# Nanobody design against ureidoglycolate lyase

Target, ureidoglycolate lyase: MRTLTLEPLTAEAFAPWGDVVDAPAPGERPQLEASLAAIDGATAPVLAFNNVAPHALPFEATQMERHNRSSQCFIPLDVSRYVLMVALDVGGKPDMTRLRAFVARGDQAVNYHLGAWHHPMRVLDRPGRFAVLMWTTGRKPDDEEWADLTETVLLVG

Starting nanobody (VHH), numbered sequentially along the chain: EVQLVESGGGLVQPGGSLRLSCAASGFTSSHYSDAWFRQAPGKEREGVSGISVSKGYIYYADSVKGRFTISSDNAKNTVYLQMNSLRPEDTAVYYCARDASSDWAYVKEEDFDYWGKGTLVTVSS

This is the structural model for those sequences.
Amino acid sequence: MRTLTLEPLTAEAFAPWGDVVDAPAPGERPQLEASLAAIDGATAPVLAFNNVAPHALPFEATQMERHNRSSQCFIPLDVSRYVLMVALDVGGKPDMTRLRAFVARGDQAVNYHLGAWHHPMRVLDRPGRFAVLMWTTGRKPDDEEWADLTETVLLVG
Amino acid sequence: EVQLVESGGGLVQPGGSLRLSCAASGFTSSHYSDAWFRQAPGKEREGVSGISVSKGYIYYADSVKGRFTISSDNAKNTVYLQMNSLRPEDTAVYYCARDASSDWAYVKEEDFDYWGKGTLVTVSS
């Protein structure tokens, strides 16, 4: 087991895995770059509204997932804080030497790029609500690849 | 052999509480959705609540929000439905179901391939 300490989420630090969009100030209209993507038969757009049960810190991570055919955008609707854990790819698996974990404010949206290894979203403090935009194939199993981590990671604040 | 077994049904007065359990065995996937459905006499089976532990997603039907709570104990391979403030219209056979190929917790009957045999809940004076 190894320990990973959460860092504040920033667009610069998250850039290898996706985009971060802060809530705009008056007079700002940020737009995502051309990072919303769907390929290889992921032709069905999905806008889902999810309720995510809270977790306490510390918690253990044992698996990561990725979507090879679609970007996945999470837009907080009513969220206190939430946790992201991401990894670079090595040989089709999460690179255990290149793990990062972040704590995000509830006013930060994220967009995972195609194939970005990530742990399922975990919210803190209270249940969180998100809108999620992605594309699916409409088949089962759909575009969701899982990998076991080679050791358990304990996420701490 | 995969199996889902419900328990905890029974007779309860209006305003009372029951806790249903669903013990899962024989499943190999760790990425699945569990749900409770119910079927009242003469009615179609309807979704009540759903959970995905891997994603942390939870769903409740409008008719049960605030009264019912779904939870999971992965160490025991068991899903629970805590039912509070029960009403006569909650009378039904309650079924546990699993979608072993999706962990999005969409509670649509056609997505679920594995079903328990059901447990009867009767809410009556």

Every structure and outcome described here is a computational prediction rather than a measurement.

1. Asp103Glu, in CDR3, comes out behind the starting design in the prediction. The binder's Asp103 sits close to the like charge of target Glu144, whereas the longer glutamate only grazes target Glu144 and Trp146. Easing that repulsion might be expected to help, so the contacts do not explain the result. The starting design remains the baseline.

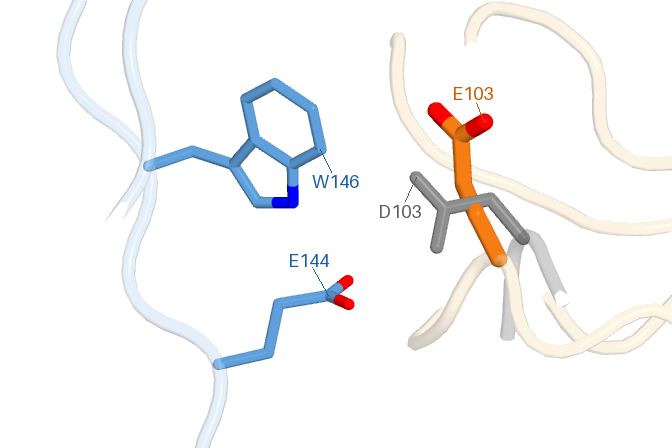
Asp103Glu beside target Glu144 and Trp146, with the old side chain in gray, the new one in orange and target residues in blue. Only one of the repeated predictions is pictured each time, with dashes for its possible hydrogen bonds; a bond that most other predictions lack is treated as absent in the text.

2. Lys55Arg, in CDR2, is predicted to weaken binding. The binder's lysine forms salt bridges with target Glu65 and Glu144 and rests against target Pro120 and Trp146. Arginine keeps the salt bridges but not the nonpolar contacts. Its broad guanidinium group may fit this site less well than lysine's compact amine, despite the same charge. Lysine stays.

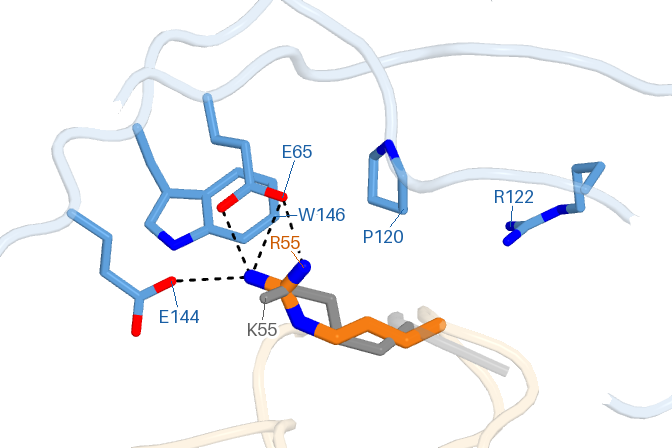
Lys55Arg among target Glu65, Pro120, Arg122, Glu144 and Trp146.

3. For Ser54Gly, the predicted effect is strongly negative. The backbone of Ser54, in CDR2, hydrogen bonds to target Arg122, and with glycine the complex cannot be modelled reliably. Glycine has the backbone atoms needed for that bond but allows many more conformations, so one possible reading is that a side chain here helps hold the loop in shape. The substitution is dropped.

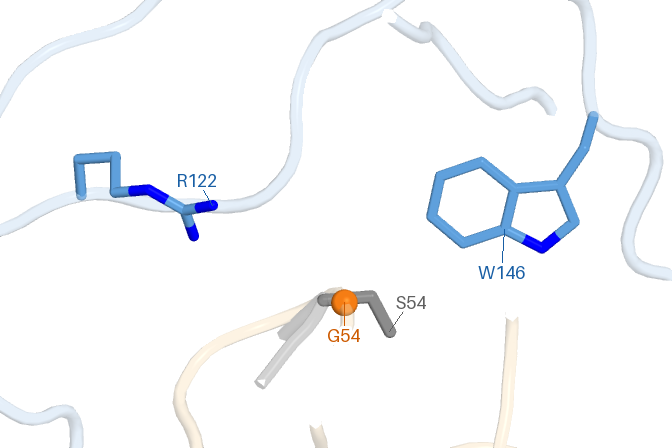
Ser54Gly near target Arg122 and Trp146.

4. Val53Pro/Tyr57Ile comes out ahead in the prediction and becomes the baseline. Both positions lie in CDR2. At 53, valine and proline alike make only glancing contact with target Arg122. At 57, tyrosine hydrogen bonds to target Asn50 and lies against target Asn50 and Val52, while isoleucine keeps just the packing on Asn50. The variant improves despite losing contacts. Proline may stiffen the loop, or the β-branched isoleucine may favor an extended backbone beside the target strand, but neither substitution can be credited separately.

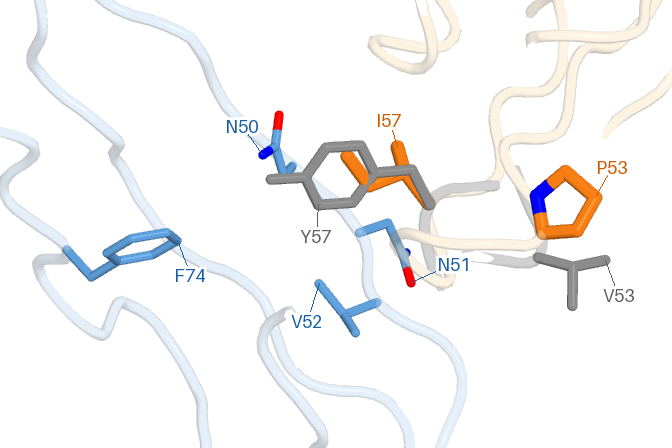
Val53Pro/Tyr57Ile with target Asn50, Asn51, Val52 and Phe74.

5. Lys55Arg, now made on the new baseline, has a negative predicted effect. Here lysine and arginine make the same contacts, salt bridges to target Glu65 and Glu144. The packing lost in variant 2 is therefore unlikely to be the whole explanation, and the preference may lie in the finer geometry of the charged group. Lysine is retained.

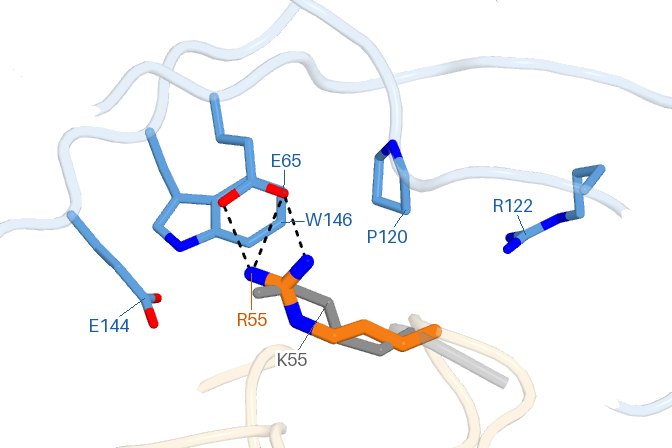
Lys55Arg on the new baseline, with target Glu65, Pro120, Arg122, Glu144 and Trp146.

6. With His31Asn, in CDR1, binding is predicted to weaken. Both side chains hydrogen bond to target Gln63 and lie against target Trp146, though a small amide probably covers the indole less well than a histidine ring does. Nearby, binder Lys55 loses its salt bridge to target Glu144 while gaining contact with target Pro120 and Trp146, and binder Ser101 picks up a hydrogen bond to that glutamate. Either the smaller side chain or this rearrangement could account for the result. The baseline keeps His31.

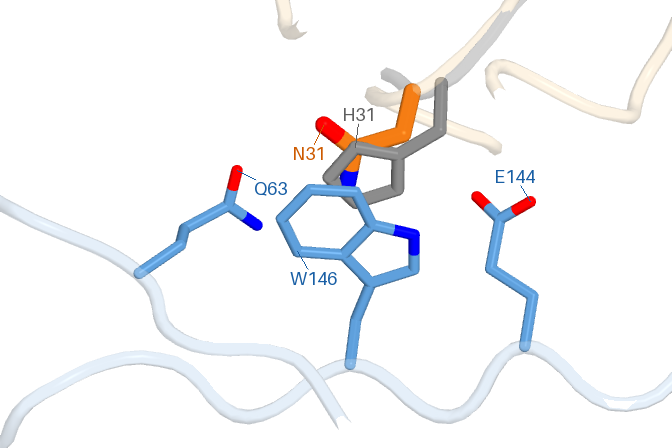
His31Asn with target Gln63, Glu144 and Trp146.

7. Ile58Tyr is predicted to strengthen binding. Ile58, in CDR2, engages the target through backbone-to-backbone hydrogen bonding with Asn51, the kind of pairing found between β-strands. Tyrosine preserves this, adds further backbone hydrogen bonding to the same residue, and lies across target Asn51, Val52 and Ala53. Binder Ile57 also comes into contact with target Asn51. The broad ring probably helps by covering the paired backbones and burying more surface. This variant becomes the baseline.

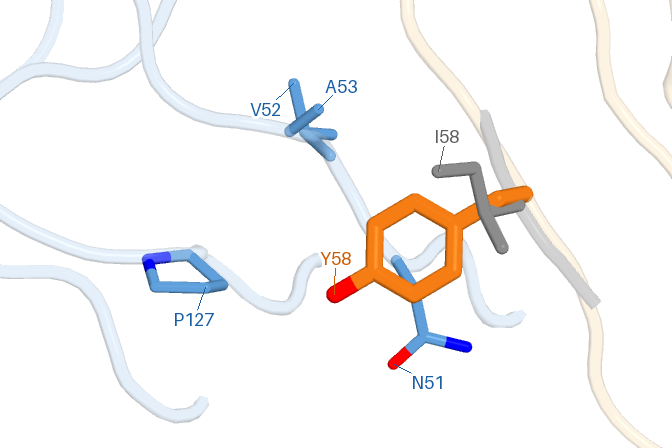
Ile58Tyr alongside target Asn51, Val52, Ala53 and Pro127.

8. Ser54Arg falls far behind the baseline in the prediction. Arginine keeps the backbone hydrogen bond to target Arg122, and its side chain reaches target Gln63 and Trp146, hydrogen bonding to the glutamine. Binder His31, however, loses its own hydrogen bond to target Gln63. The long side chain seems to compete with an existing interaction, and it also brings a positive charge near target Arg122. Serine stays.

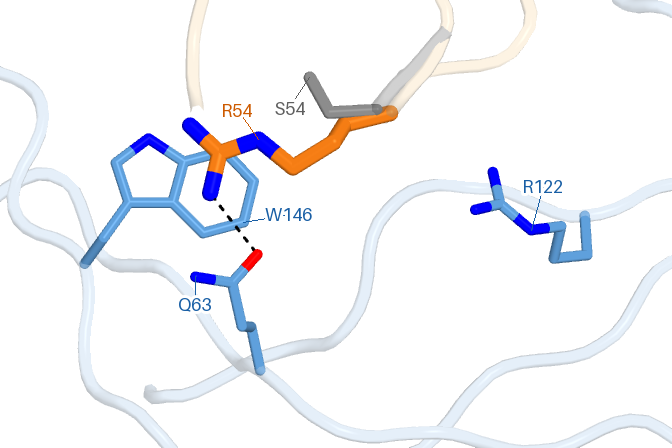
Ser54Arg with target Gln63, Arg122 and Trp146.

9. The predicted effect of Ala100His, in CDR3, is positive. Alanine has no consistent contact with the target, whereas the histidine ring rests on Pro141 in a target loop. Other contacts appear with it: binder Ser54 meets target Trp146, binder Ser101 hydrogen bonds to target Glu144, and the backbone of binder Asp103 hydrogen bonds to target Asn50. Aromatic rings stack well on proline, and this extra foothold may help seat the rest of CDR3. His100 is carried into the baseline.

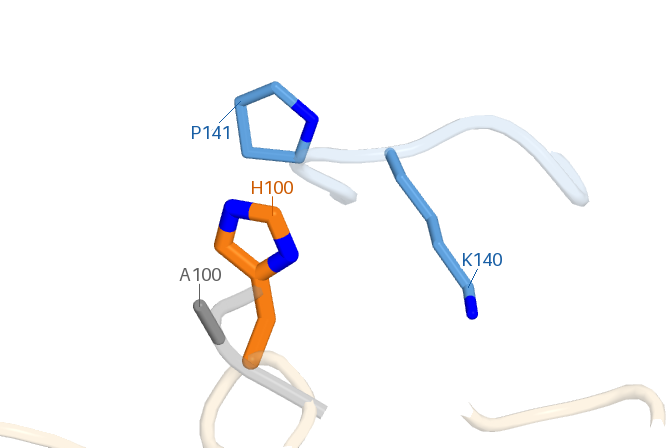
Ala100His near target Lys140 and Pro141, with the old binder laid onto the new pose.

10. Phe112Trp, toward the end of CDR3, comes out behind in the prediction. Phenylalanine only brushes target Lys140, and tryptophan makes no lasting contact. Elsewhere, binder Lys55 loses its salt bridge to target Glu144, and binder Asp103 loses hydrogen bonds to target Asn50 and His67. In exchange, Lys55 touches target Pro120 and binder Ser102 hydrogen bonds to target Glu144. The larger ring probably acts indirectly, by changing how CDR3 sits. Phenylalanine is kept.

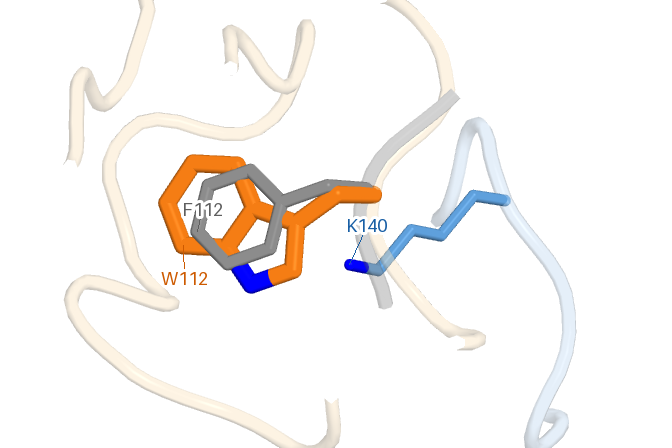
Phe112Trp near target Lys140.

11. Tyr58Gln/Asp99Asn is predicted to weaken binding greatly. Glutamine at 58 loses both the backbone pairing with target Asn51 and the ring's coverage of target Asn51, Val52 and Ala53. In CDR3, Asp99 lies against target Lys140 and forms a salt bridge with it, while the neutral asparagine hardly reaches that lysine. Binder Asp103 also loses hydrogen bonds to target Asn50, His67 and Gln72, though binder Ser102 gains bonding to target Glu144. Either substitution could be costly, and their shares cannot be separated. Neither is kept.

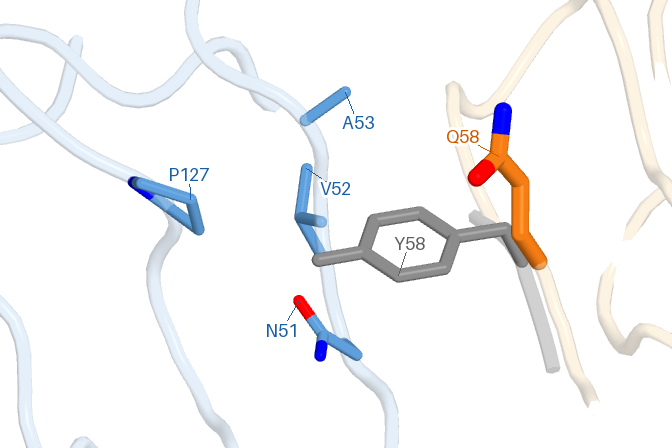
The Tyr58Gln substitution with target Asn51, Val52, Ala53 and Pro127.

12. Ser54Asp comes out about level with the baseline in the prediction. Like serine, aspartate keeps the backbone hydrogen bond to target Arg122 and the contact with target Trp146, and binder Lys55 gains contact with target Pro120. The new negative charge forms no salt bridge. Taken with the glycine and arginine variants, this suggests that position 54 needs a side chain, preferably a short polar one. With nothing gained overall, the baseline keeps serine.

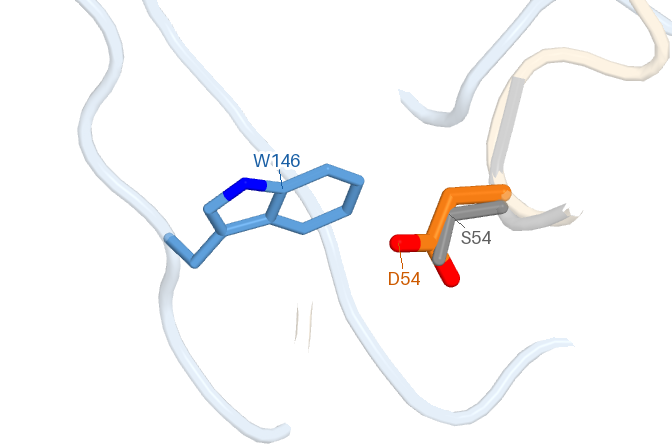
Ser54Asp beside target Trp146.

13. Gly56His has a large negative predicted effect. Gly56, in CDR2, makes a backbone-to-backbone hydrogen bond with target Ala53, and the histidine variant yields no dependable model of the complex. There may be no room for a side chain where the backbones approach so closely, or the turn may need angles that glycine adopts most easily. Glycine remains.

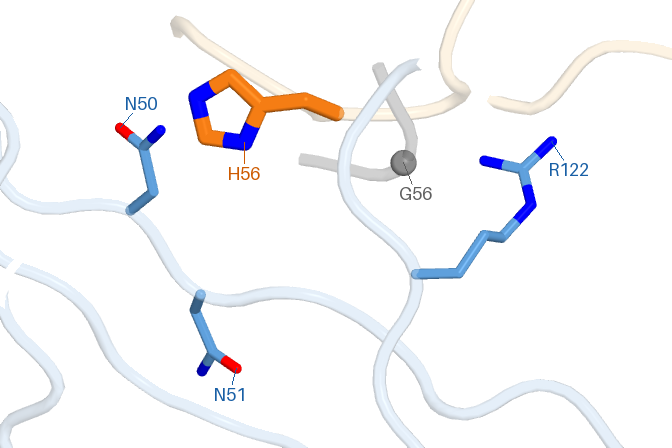
Gly56His near target Asn50, Asn51 and Arg122.

14. Glu110Gln, in CDR3, leaves predicted binding essentially unchanged. The glutamate has only marginal contact with target Lys140, and glutamine has no regular partner on the target. An acidic residue near a lysine apparently contributes little unless it is placed to pair with it. The baseline is unchanged.

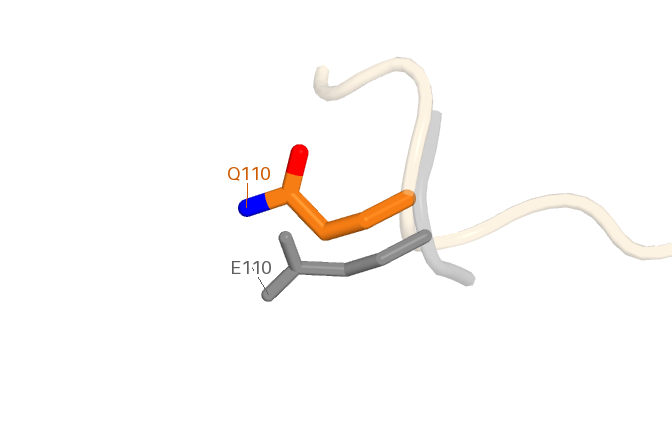
Glu110Gln, with no target residue close enough to be drawn.

15. Lys55Phe/Tyr58Leu comes out far behind in the prediction. Phenylalanine at 55 lies against target Glu65, Pro120 and Trp146 but cannot replace the lysine's salt bridges to target Glu65 and Glu144. Leucine at 58 keeps the backbone pairing with target Asn51 and loses the ring's contacts along the target from Asn51 to Ala53. Binder Asp103 also loses its hold on target Asn50, Gln72 and Met134, while binder Ser102 gains a hydrogen bond to target Glu144. Stripping the positive charge from an acidic patch and removing the tyrosine ring are both plausible causes. Both substitutions are discarded.

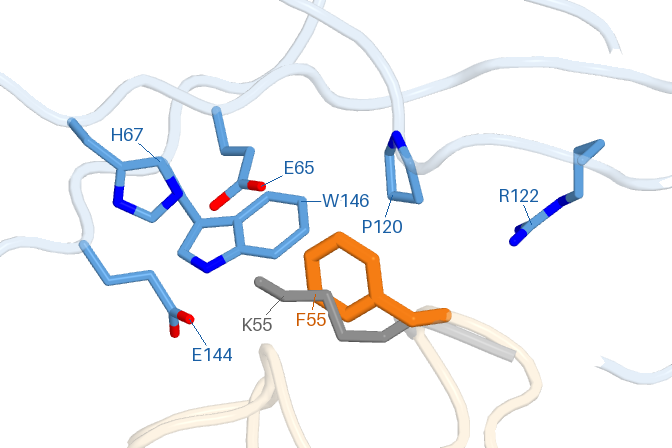
The Lys55Phe substitution among target Glu65, His67, Pro120, Arg122, Glu144 and Trp146.

16. For Trp104Ala, in CDR3, the predicted effect is negative. In the baseline, the indole covers a largely nonpolar patch formed by Val46, Ala48 and Thr136 on the target's strands, and alanine is too short to reach it. Binder Ser54 also loses contact with target Trp146, Lys55 its salt bridge to target Glu144, and Asp103 its backbone bond to target Asn50. Binder Ser102 gains a hydrogen bond to target Glu144. The tryptophan probably both buries surface and steadies the wider interface, and it stays.

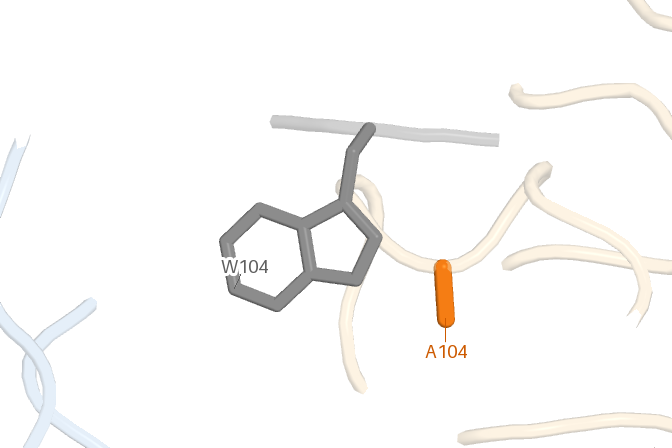
Trp104Ala, with the old binder laid onto the new pose and no target residue close enough to be drawn.

17. With Ile57Arg/Ser101Leu, predicted binding weakens sharply. Arginine at 57 lies against target Asn50, as isoleucine does, and finds no partner for its charge. Leucine at 101 lacks the hydroxyl with which serine hydrogen bonds to target Glu144, and it only skims target Asp142 and Glu144. Binder Ser102 takes up bonding to that glutamate, but Ser54 loses target Trp146 and Asp103 loses target Asn50 and Met134. An unpaired charge or a nonpolar group beside acidic residues could each be responsible. Neither substitution is adopted.

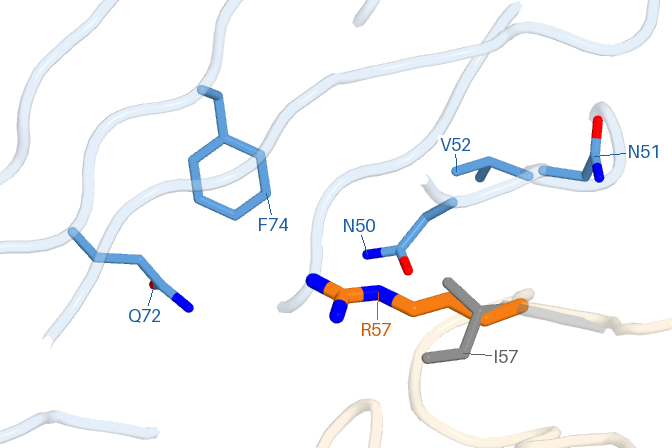
The Ile57Arg substitution with target Asn50, Asn51, Val52, Gln72 and Phe74.

The best design overall is variant 9, which carries Val53Pro/Tyr57Ile/Ile58Tyr/Ala100His. It comes out far ahead of the starting nanobody in the prediction, and its interface is modelled with confidence.

Final sequence: EVQLVESGGGLVQPGGSLRLSCAASGFTSSHYSDAWFRQAPGKEREGVSGISPSKGIYYYADSVKGRFTISSDNAKNTVYLQMNSLRPEDTAVYYCARDHSSDWAYVKEEDFDYWGKGTLVTVSS

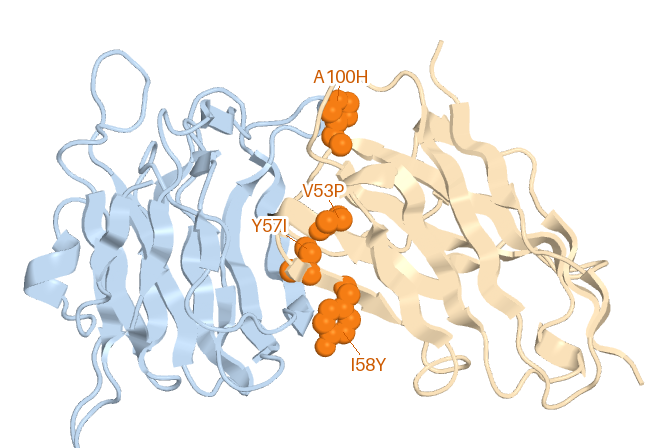
The whole final complex, with the target in pale blue, the binder in pale orange and the side chains that differ from the start as orange spheres.

Against this target, the predictions favor a CDR2 whose backbone pairs with target Asn51 and Ala53, with glycine at 56 and a tyrosine ring at 58 covering that stretch. Pro53 and Ile57 are favored as a pair. Position 54 suits a short polar residue such as serine or aspartate, and position 55 suits lysine, which bridges target Glu65 and Glu144. In CDR1, histidine is preferred to asparagine at 31, against target Gln63 and Trp146.

In CDR3, the predictions favor histidine at 100 on target Pro141 and tryptophan at 104 over target Val46, Ala48 and Thr136. Aspartate is preferred at 103, where in the final model it hydrogen bonds to target Asn50, His67 and Gln72 despite the acidic residues nearby. The final design also holds target Lys140 through binder Asp99, Asp111 and Asp113, and target Glu144 through binder Ser101, although none of these binder residues is tested alone. The charge at 110 appears dispensable.

The predictions argue against glycine or arginine at 54, arginine at 55, a bulky residue at 56 and a small one at 104. Even conservative enlargements at 103 and 112 fare worse. New contacts appear most useful when they add to the existing ones without displacing them.